Refining a minibinder against an ArsR-type helix-turn-helix protein

Target sequence: MDFEPLGPDAPLYAIKANLFKALAHPVRIRVLEVLVDAGADGATIDDLAEQSSFDATALAQQLSVLRRHGAVTARRSGDEVRYDVAHPRIGELLAVAKAFLHDTTGRAHPAGRPQLRAVPHPDH

Starting binder sequence: QSKLERYIEKLIEAIEGLIEAMAELAAIAEEFKEAISSAESKKERADIELEYMEKMDEILEKIDDQSDSIVEFFEEILELLAQ

Here is the predicted structure of the unmutated complex.
Amino acid sequence: MDFEPLGPDAPLYAIKANLFKALAHPVRIRVLEVLVDAGADGATIDDLAEQSSFDATALAQQLSVLRRHGAVTARRSGDEVRYDVAHPRIGELLAVAKAFLHDTTGRAHPAGRPQLRAVPHPDH
Amino acid sequence: QSKLERYIEKLIEAIEGLIEAMAELAAIAEEFKEAISSAESKKERADIELEYMEKMDEILEKIDDQSDSIVEFFEEILELLAQ
């Protein structure tokens, strides 16, 4: 089953899977985080390199993947290229993922909670 | 001749195509790096960046196509071996 070139009639779960494939890389997540924080102004590759410690060629490569999958847009602004998240809901998605990881891997200990049988949960 | 042999040949061809597309990816990355370092103005640099994005779209499409073919031919081989 080919997920990459999805037509307009593809089922939503297949479209969602492609979105998550586009996000499934640590450099791409970091790029999206910086772009979300930049807001409406977006960021240049130089801005991203400064804030992420990744070199410009690696960033251009990952931006190309993000753009191909519709997570990022590129626009000419004067004599620069600026990149933006394609939609503010990408920021909400990242925030939910962060909250999930906080709750499951870094959460505060509830006082006095009985230790139920350790449900085989991957958080160790 | 046999179905299994044909699918194995197709799988090998798809892997070779993927390797070629990945070599194109590396070559375009080097061309981008050189072009950016030689750019004489911000406008020229912006043109190079946008051109790189377009070339990358083409290469990434080839990679996707070859990856899909690899999965498809591998699945066909598994089905034949399960008979």

The target was an HTH ArsR-type domain-containing protein from Actinomycetes, possibly just one domain of it. The site combined a helical face, including T57, A60, Q61, S64, R67 and R68, with strands bearing R76, E80, V81 and Y83. The 83-residue binder initially engaged it mainly through its second helix, setting hydrophobic side chains among salt bridges to target D46, R67, R68, R76 and E80. All structures and binding effects here came from computation, not measurement.

In step 1, the binder carrying E49M+E61V was predicted to bind far less well than the starting design. Binder E49 had rested against target I45 and V81 and hydrogen-bonded to Y83, while binder E61 only grazed target R68. Methionine could not readily replace that hydrogen bond, but the variant could not be placed reliably, leaving the cause uncertain.

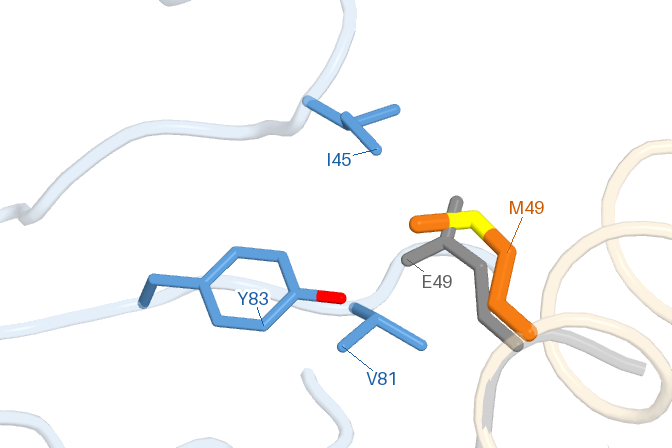
E49M is shown beside target I45, V81 and Y83, with the old side chain gray, the new one orange and target residues blue. Each close-up shows one of several predicted models, with close polar atoms joined by dashes; the text counts only contacts that most of the models share.

In step 2, L50I+M56F was computed to enhance affinity. Binder I50 kept the leucine's contact with target V81 but not with R76. At binder position 56, methionine had touched target S64, whereas phenylalanine lay against A60 and Q61. The ring plausibly covered this shallow helical surface better, though the substitutions were not tested apart. Both were carried forward into the best design so far.

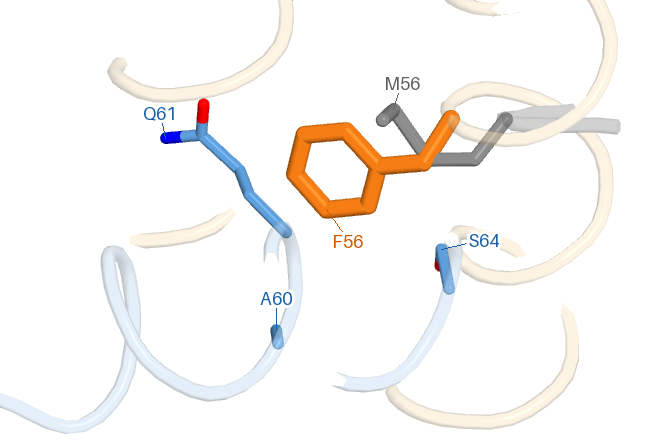
M56F is shown with target A60, Q61 and S64.

With A46R+D47Y in step 3, modelled binding was much weaker than that of the best design so far. Binder A46 had sat against target R76 and E80, and binder D47 had paired with R76. No dependable complex emerged, perhaps because an attractive acid was removed just as a bulky positive side chain arrived near that arginine.

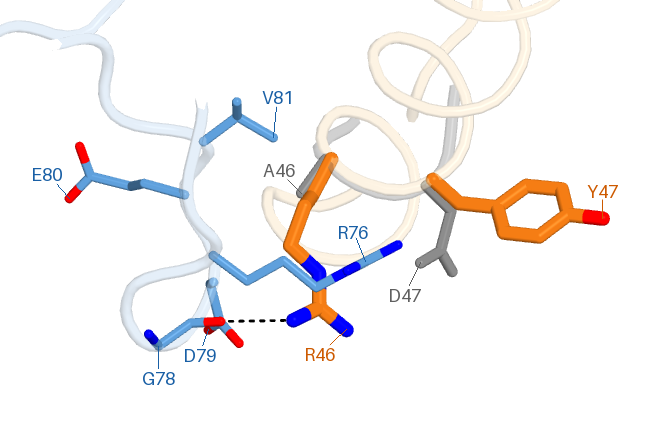
A46R+D47Y is shown with target R76, D79, E80 and V81.

Step 4, F32I+I50A, had far lower predicted affinity. Binder F32 had covered target T57 and A60, and binder I50 had met target V81. Shrinking both probably removed hydrophobic packing from the helical and strand surfaces at once, although the model offered no trustworthy arrangement to inspect.

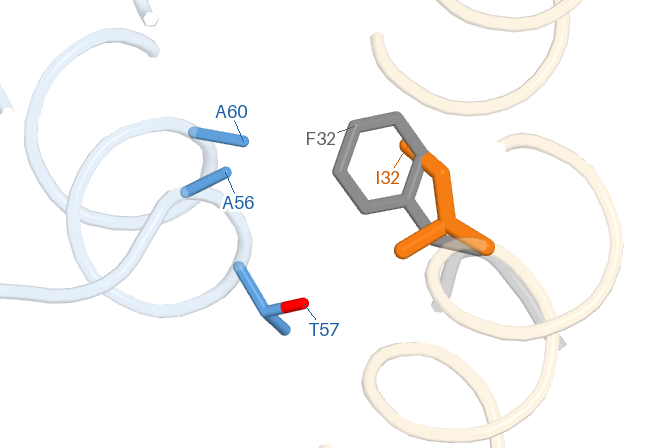
F32I is overlaid on the earlier design's pose, near target A56, T57 and A60.

Introducing F32K+D47L in step 5 was predicted to lower binding sharply. It put a charge where the binder's ring had met target T57 and A60, and removed the acid paired with target R76. Either could have been costly, and the binding mode was too uncertain to distinguish them.

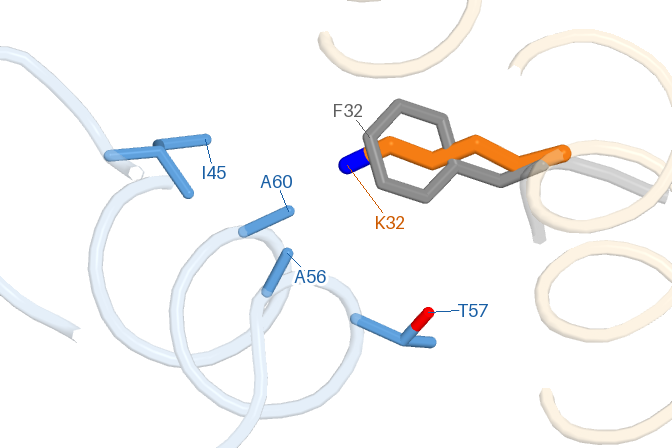
F32K is overlaid on the earlier design's pose, near target I45, T57 and A60.

In step 6, the binder carrying A29M+I36R was predicted to outperform the best design so far. Binder A29 had scarcely reached target T57 and Q61, but methionine settled against both. Binder I36 had lacked a consistent partner, whereas arginine formed a salt bridge with target D46. Longer side chains apparently let the first helix bridge the gap to the target, and both were kept.

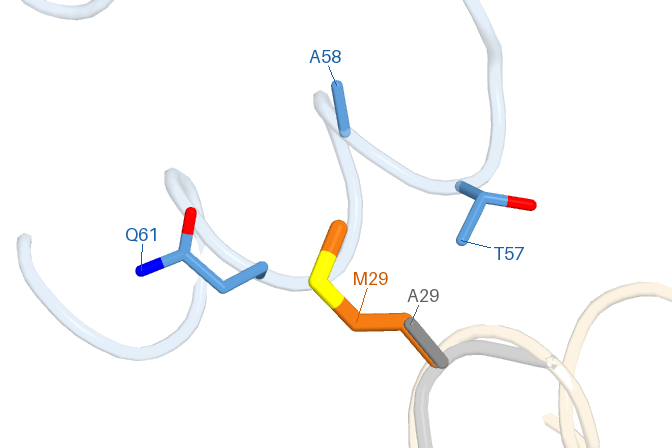
A29M is shown with target T57, A58 and Q61.

Step 7, K33M+K42R+A46Y+D57R, was computed to be strongly affinity-reducing. Binder K33 had only brushed target T57, and binder K42 had touched target D79. The likelier problems were tyrosine crowding target R76 and E80, and charge reversal at binder D57, the partner of target R67. Without a convincing complex, these remained inferences.

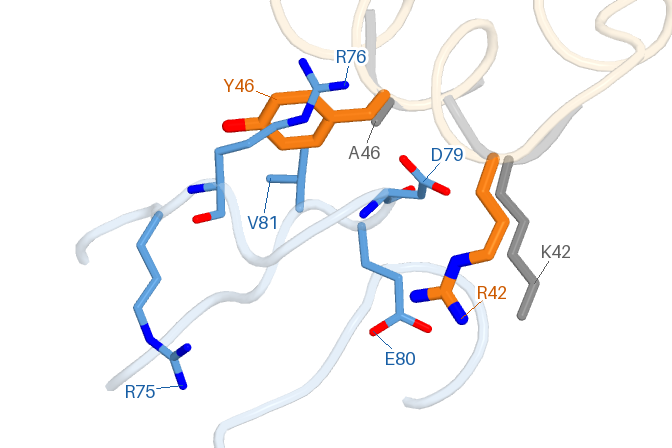
A46Y+K42R is overlaid on the earlier design's pose, near target R76, D79, E80 and V81.

With K42R+L60T+E72F+F73Y in step 8, modelled binding was stronger. Binder T60 preserved the leucine's packing on target S64, V65 and R68 and added a hydrogen bond to S64. Binder E72 had sat unfavorably near target D2; phenylalanine removed that repulsion and lay across target M1, D2 and F3. Binder Y73, unlike its predecessor, engaged target F3 and hydrogen-bonded to its backbone.

Binder R6 also paired with target D2, and binder Y7 bonded to the backbone of target M1, while binder R42 made only glancing contact. Capturing the target's N-terminal loop seemed a likely source of the gain, though no substitution was isolated. All four were carried forward.

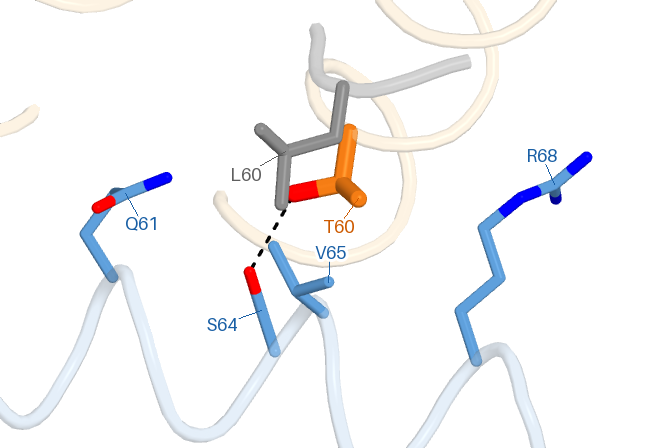
L60T is shown with target Q61, S64, V65 and R68.

Step 9, R6L+A46V+D57E+F72H, had much lower predicted affinity than the best design so far. Binder E57 still paired with target R67, and binder V46 still met target R76 and E80, adding D79. However, binder L6 lost the bridge to target D2, binder H72 touched only target F3, and the tyrosine bonds to the target backbone disappeared. This suggested a loosened hold on the N-terminal loop.

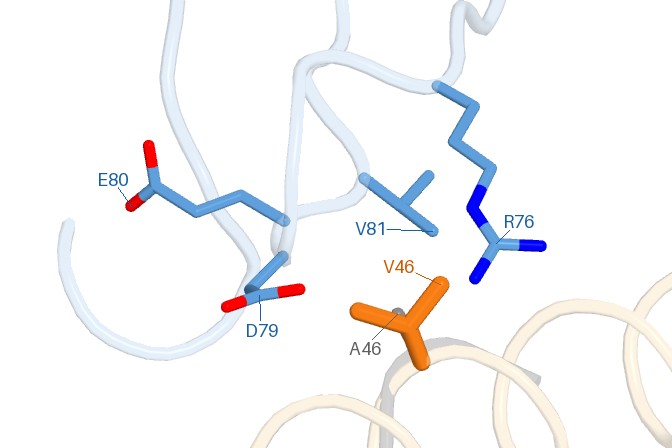
A46V is shown with target R76, D79, E80 and V81.

Introducing R42K+E49D+I50L+S69A in step 10 was predicted to leave binding about the same. Binder K42 paired with target E80, binder D49 met target V81, and binder L50 touched both V81 and R76. Binder A69 lay against target F3 as serine had. The extra contacts brought no clear advantage, and the substitutions were not kept.

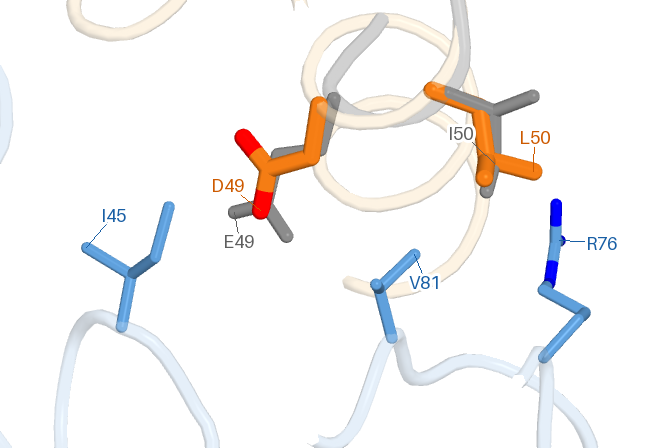
I50L+E49D is shown with target I45, R76 and V81.

In step 11, the binder carrying E49M+D64N+D65P+Y73L was predicted to fall far short of the best design so far. Binder M49 gained packing on target I45, V81 and Y83, but binder N64 gave up the salt bridge to target R68 and hydrogen bond to H69. Binder L73 lost target F3, and binder P65 lost the aspartate's slight contacts and may have distorted the helix. These losses presumably outweighed any benefit from the packing.

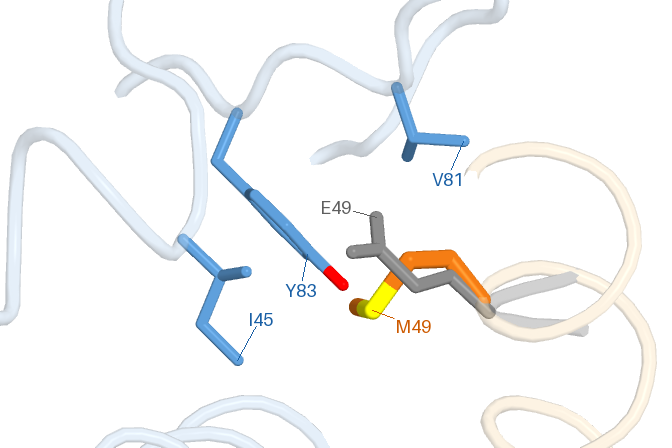
E49M is shown with target I45, V81 and Y83.

Step 12, K43A+S69A, was computed to be roughly affinity-neutral and was not kept. Binder K43 had been near the like-charged target R76, whereas alanine touched D79; binder A69 again met target F3. The repulsion may have been small, since lysine is flexible enough to turn away.

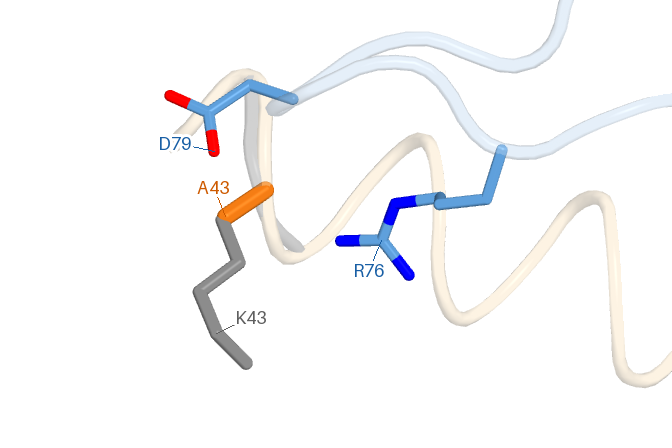
K43A is shown with target R76 and D79.

With L25K+F32R+R36Q+E61R in step 13, modelled binding was far weaker. Binder K25 still touched target Q61, and binder R32 retained target T57 and A60, even hydrogen-bonding to T57. But binder Q36 lost the bridge to target D46, binder R61 brought positive charge against target R68, and binder R6 lost target D2. Preserved packing apparently could not offset less suitable charges.

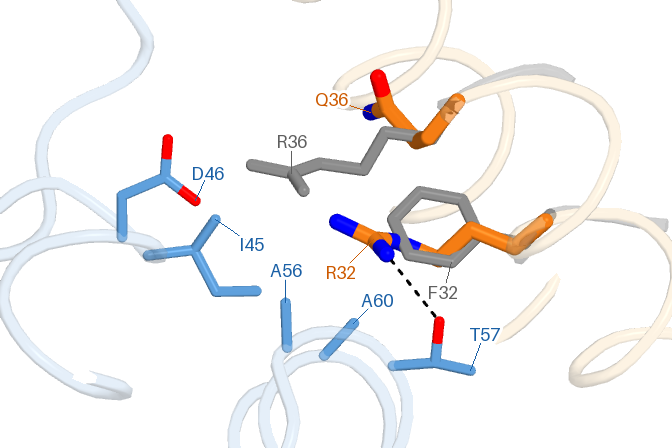
F32R+R36Q is shown with target D46, T57 and A60.

Step 14, F32Y+S69A, had similar predicted affinity to the best design so far, which stayed unchanged. Binder Y32 covered target T57 and A60 just as phenylalanine had, and binder A69 kept target F3. The aromatic ring seemed to matter more than whether it bore a hydroxyl.

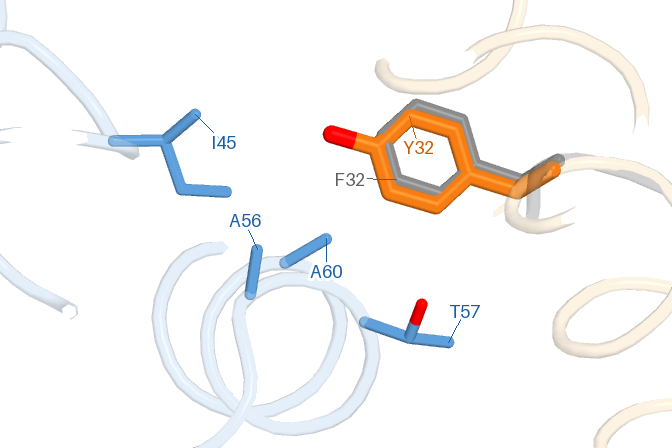
F32Y is shown with target I45, T57 and A60.

Introducing F32V+D64Y in step 15 was predicted to lower binding. Binder V32 reached target T57 but no longer A60. Binder Y64 lay against target V65, R68 and H69, without the aspartate's salt bridge or hydrogen bond. Reduced coverage and lost charge pairing were both plausible causes, even though binder E49 regained its bond to target Y83.

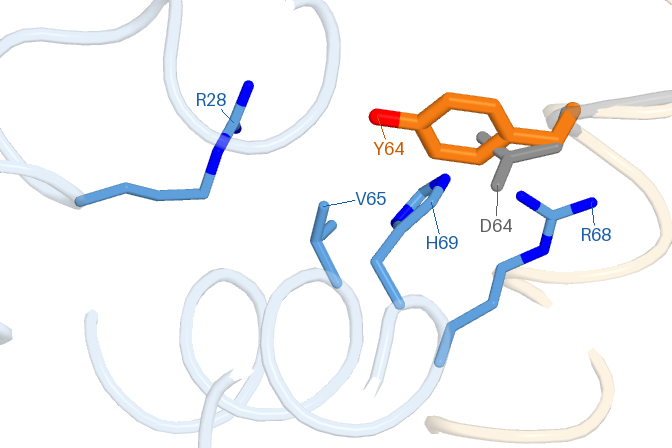
D64Y is shown with target V65, R68 and H69.

In step 16, the binder carrying M29I+R36E+A46S+D57V was predicted to underperform the best design so far by a wide margin. The substitutions altered residues resting on target T57, R76 and E80, put an acid opposite target D46, and removed the partner of target R67. The electrostatic changes were the obvious suspects, but no reliable structure was available to confirm this.

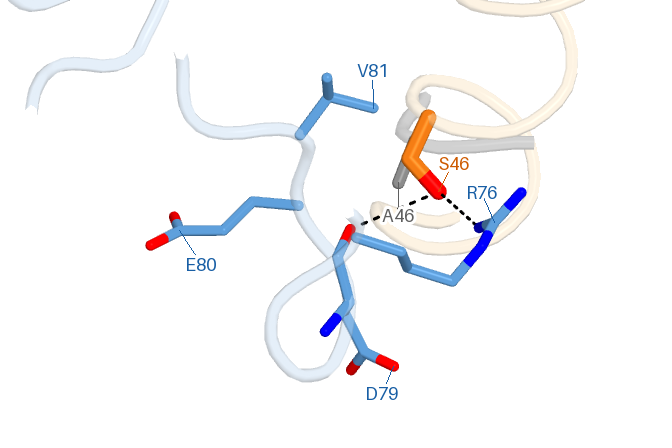
A46S is shown with target R76, D79, E80 and V81.

Step 17, R6Y+E49D, was computed to reduce affinity. Binder D49 touched target V81, but binder Y6 found no lasting partner in place of the salt bridge to target D2. Binder Y7 and Y73 lost their backbone hydrogen bonds, and binder F72 left target M1. As with leucine at binder position 6, losing the arginine seemed to loosen the whole loop.

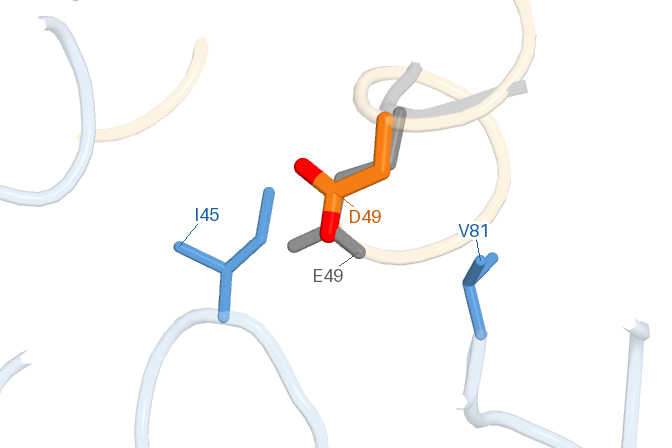
E49D is shown with target I45 and V81.

With F32R+K43E+E49Q+D64Q in step 18, modelled binding was much weaker. An acid at binder position 43 might have suited target R76, and binder E49 had contributed little contact. But the ring over target T57 and A60 and the acid facing target R68 were both gone. The complex was too poorly defined to assign a cause.

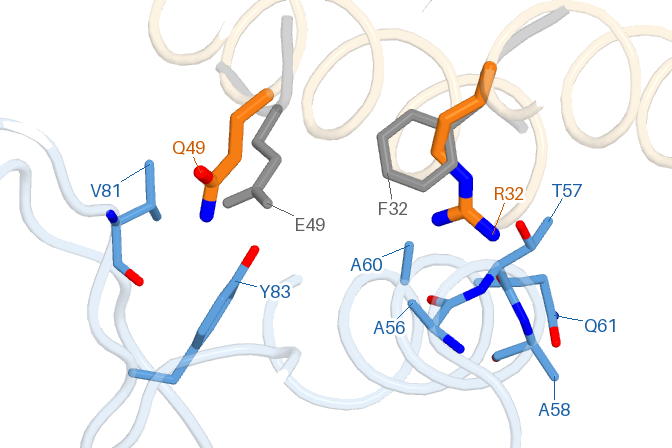
F32R+E49Q is overlaid on the earlier design's pose, near target T57, A60, V81 and Y83.

Step 19, E49D+S69A, had about the same predicted affinity and was not kept. Binder D49 met target V81 and binder A69 met target F3. This tolerance of E49D pointed to R6Y as the likelier culprit in step 17.

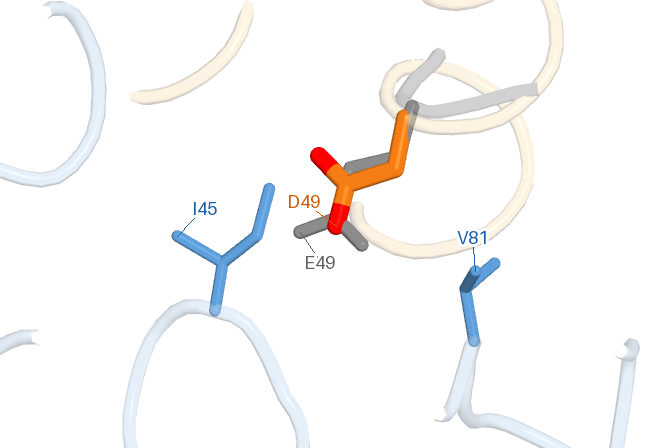
E49D is shown with target I45 and V81.

The best design overall came from step 8 and carried A29M+I36R+K42R+L50I+M56F+L60T+E72F+F73Y. It was predicted to bind far better than the start, with a confidently modelled interface.

Final binder sequence: QSKLERYIEKLIEAIEGLIEAMAELAAIMEEFKEARSSAESRKERADIEIEYMEKFDEITEKIDDQSDSIVFYFEEILELLAQ

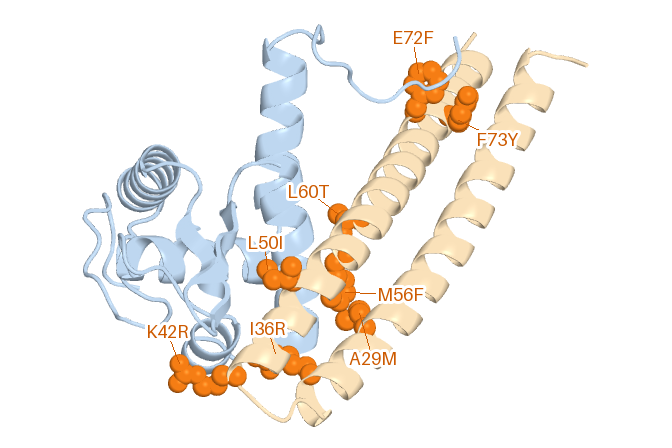
The final complex is shown with the target pale blue, the binder pale orange and side chains differing from the start as orange spheres.

Although the substitutions always came in groups, the predictions favored a consistent pattern. The target's helical face suited aromatic rings at binder positions 32 and 56, methionine at 29 and threonine at 60. Its strands suited isoleucine or leucine at binder 50, alongside binder M53 and the small A46. Its N-terminal loop was best held by binder R6, Y7, F72 and Y73.

The predictions also favored acids at binder 47, 57 and 64, facing target R76, R67 and R68, and arginines at binder 36 and 45, facing target D46. Conservative changes at binder 42, 49 and 69, and alanine at 43, were tolerated. They argued against neutralizing or reversing the paired charges, replacing the ring at binder 32 with an aliphatic or charged side chain, enlarging binder A46, or giving up the hold on the target's N-terminus.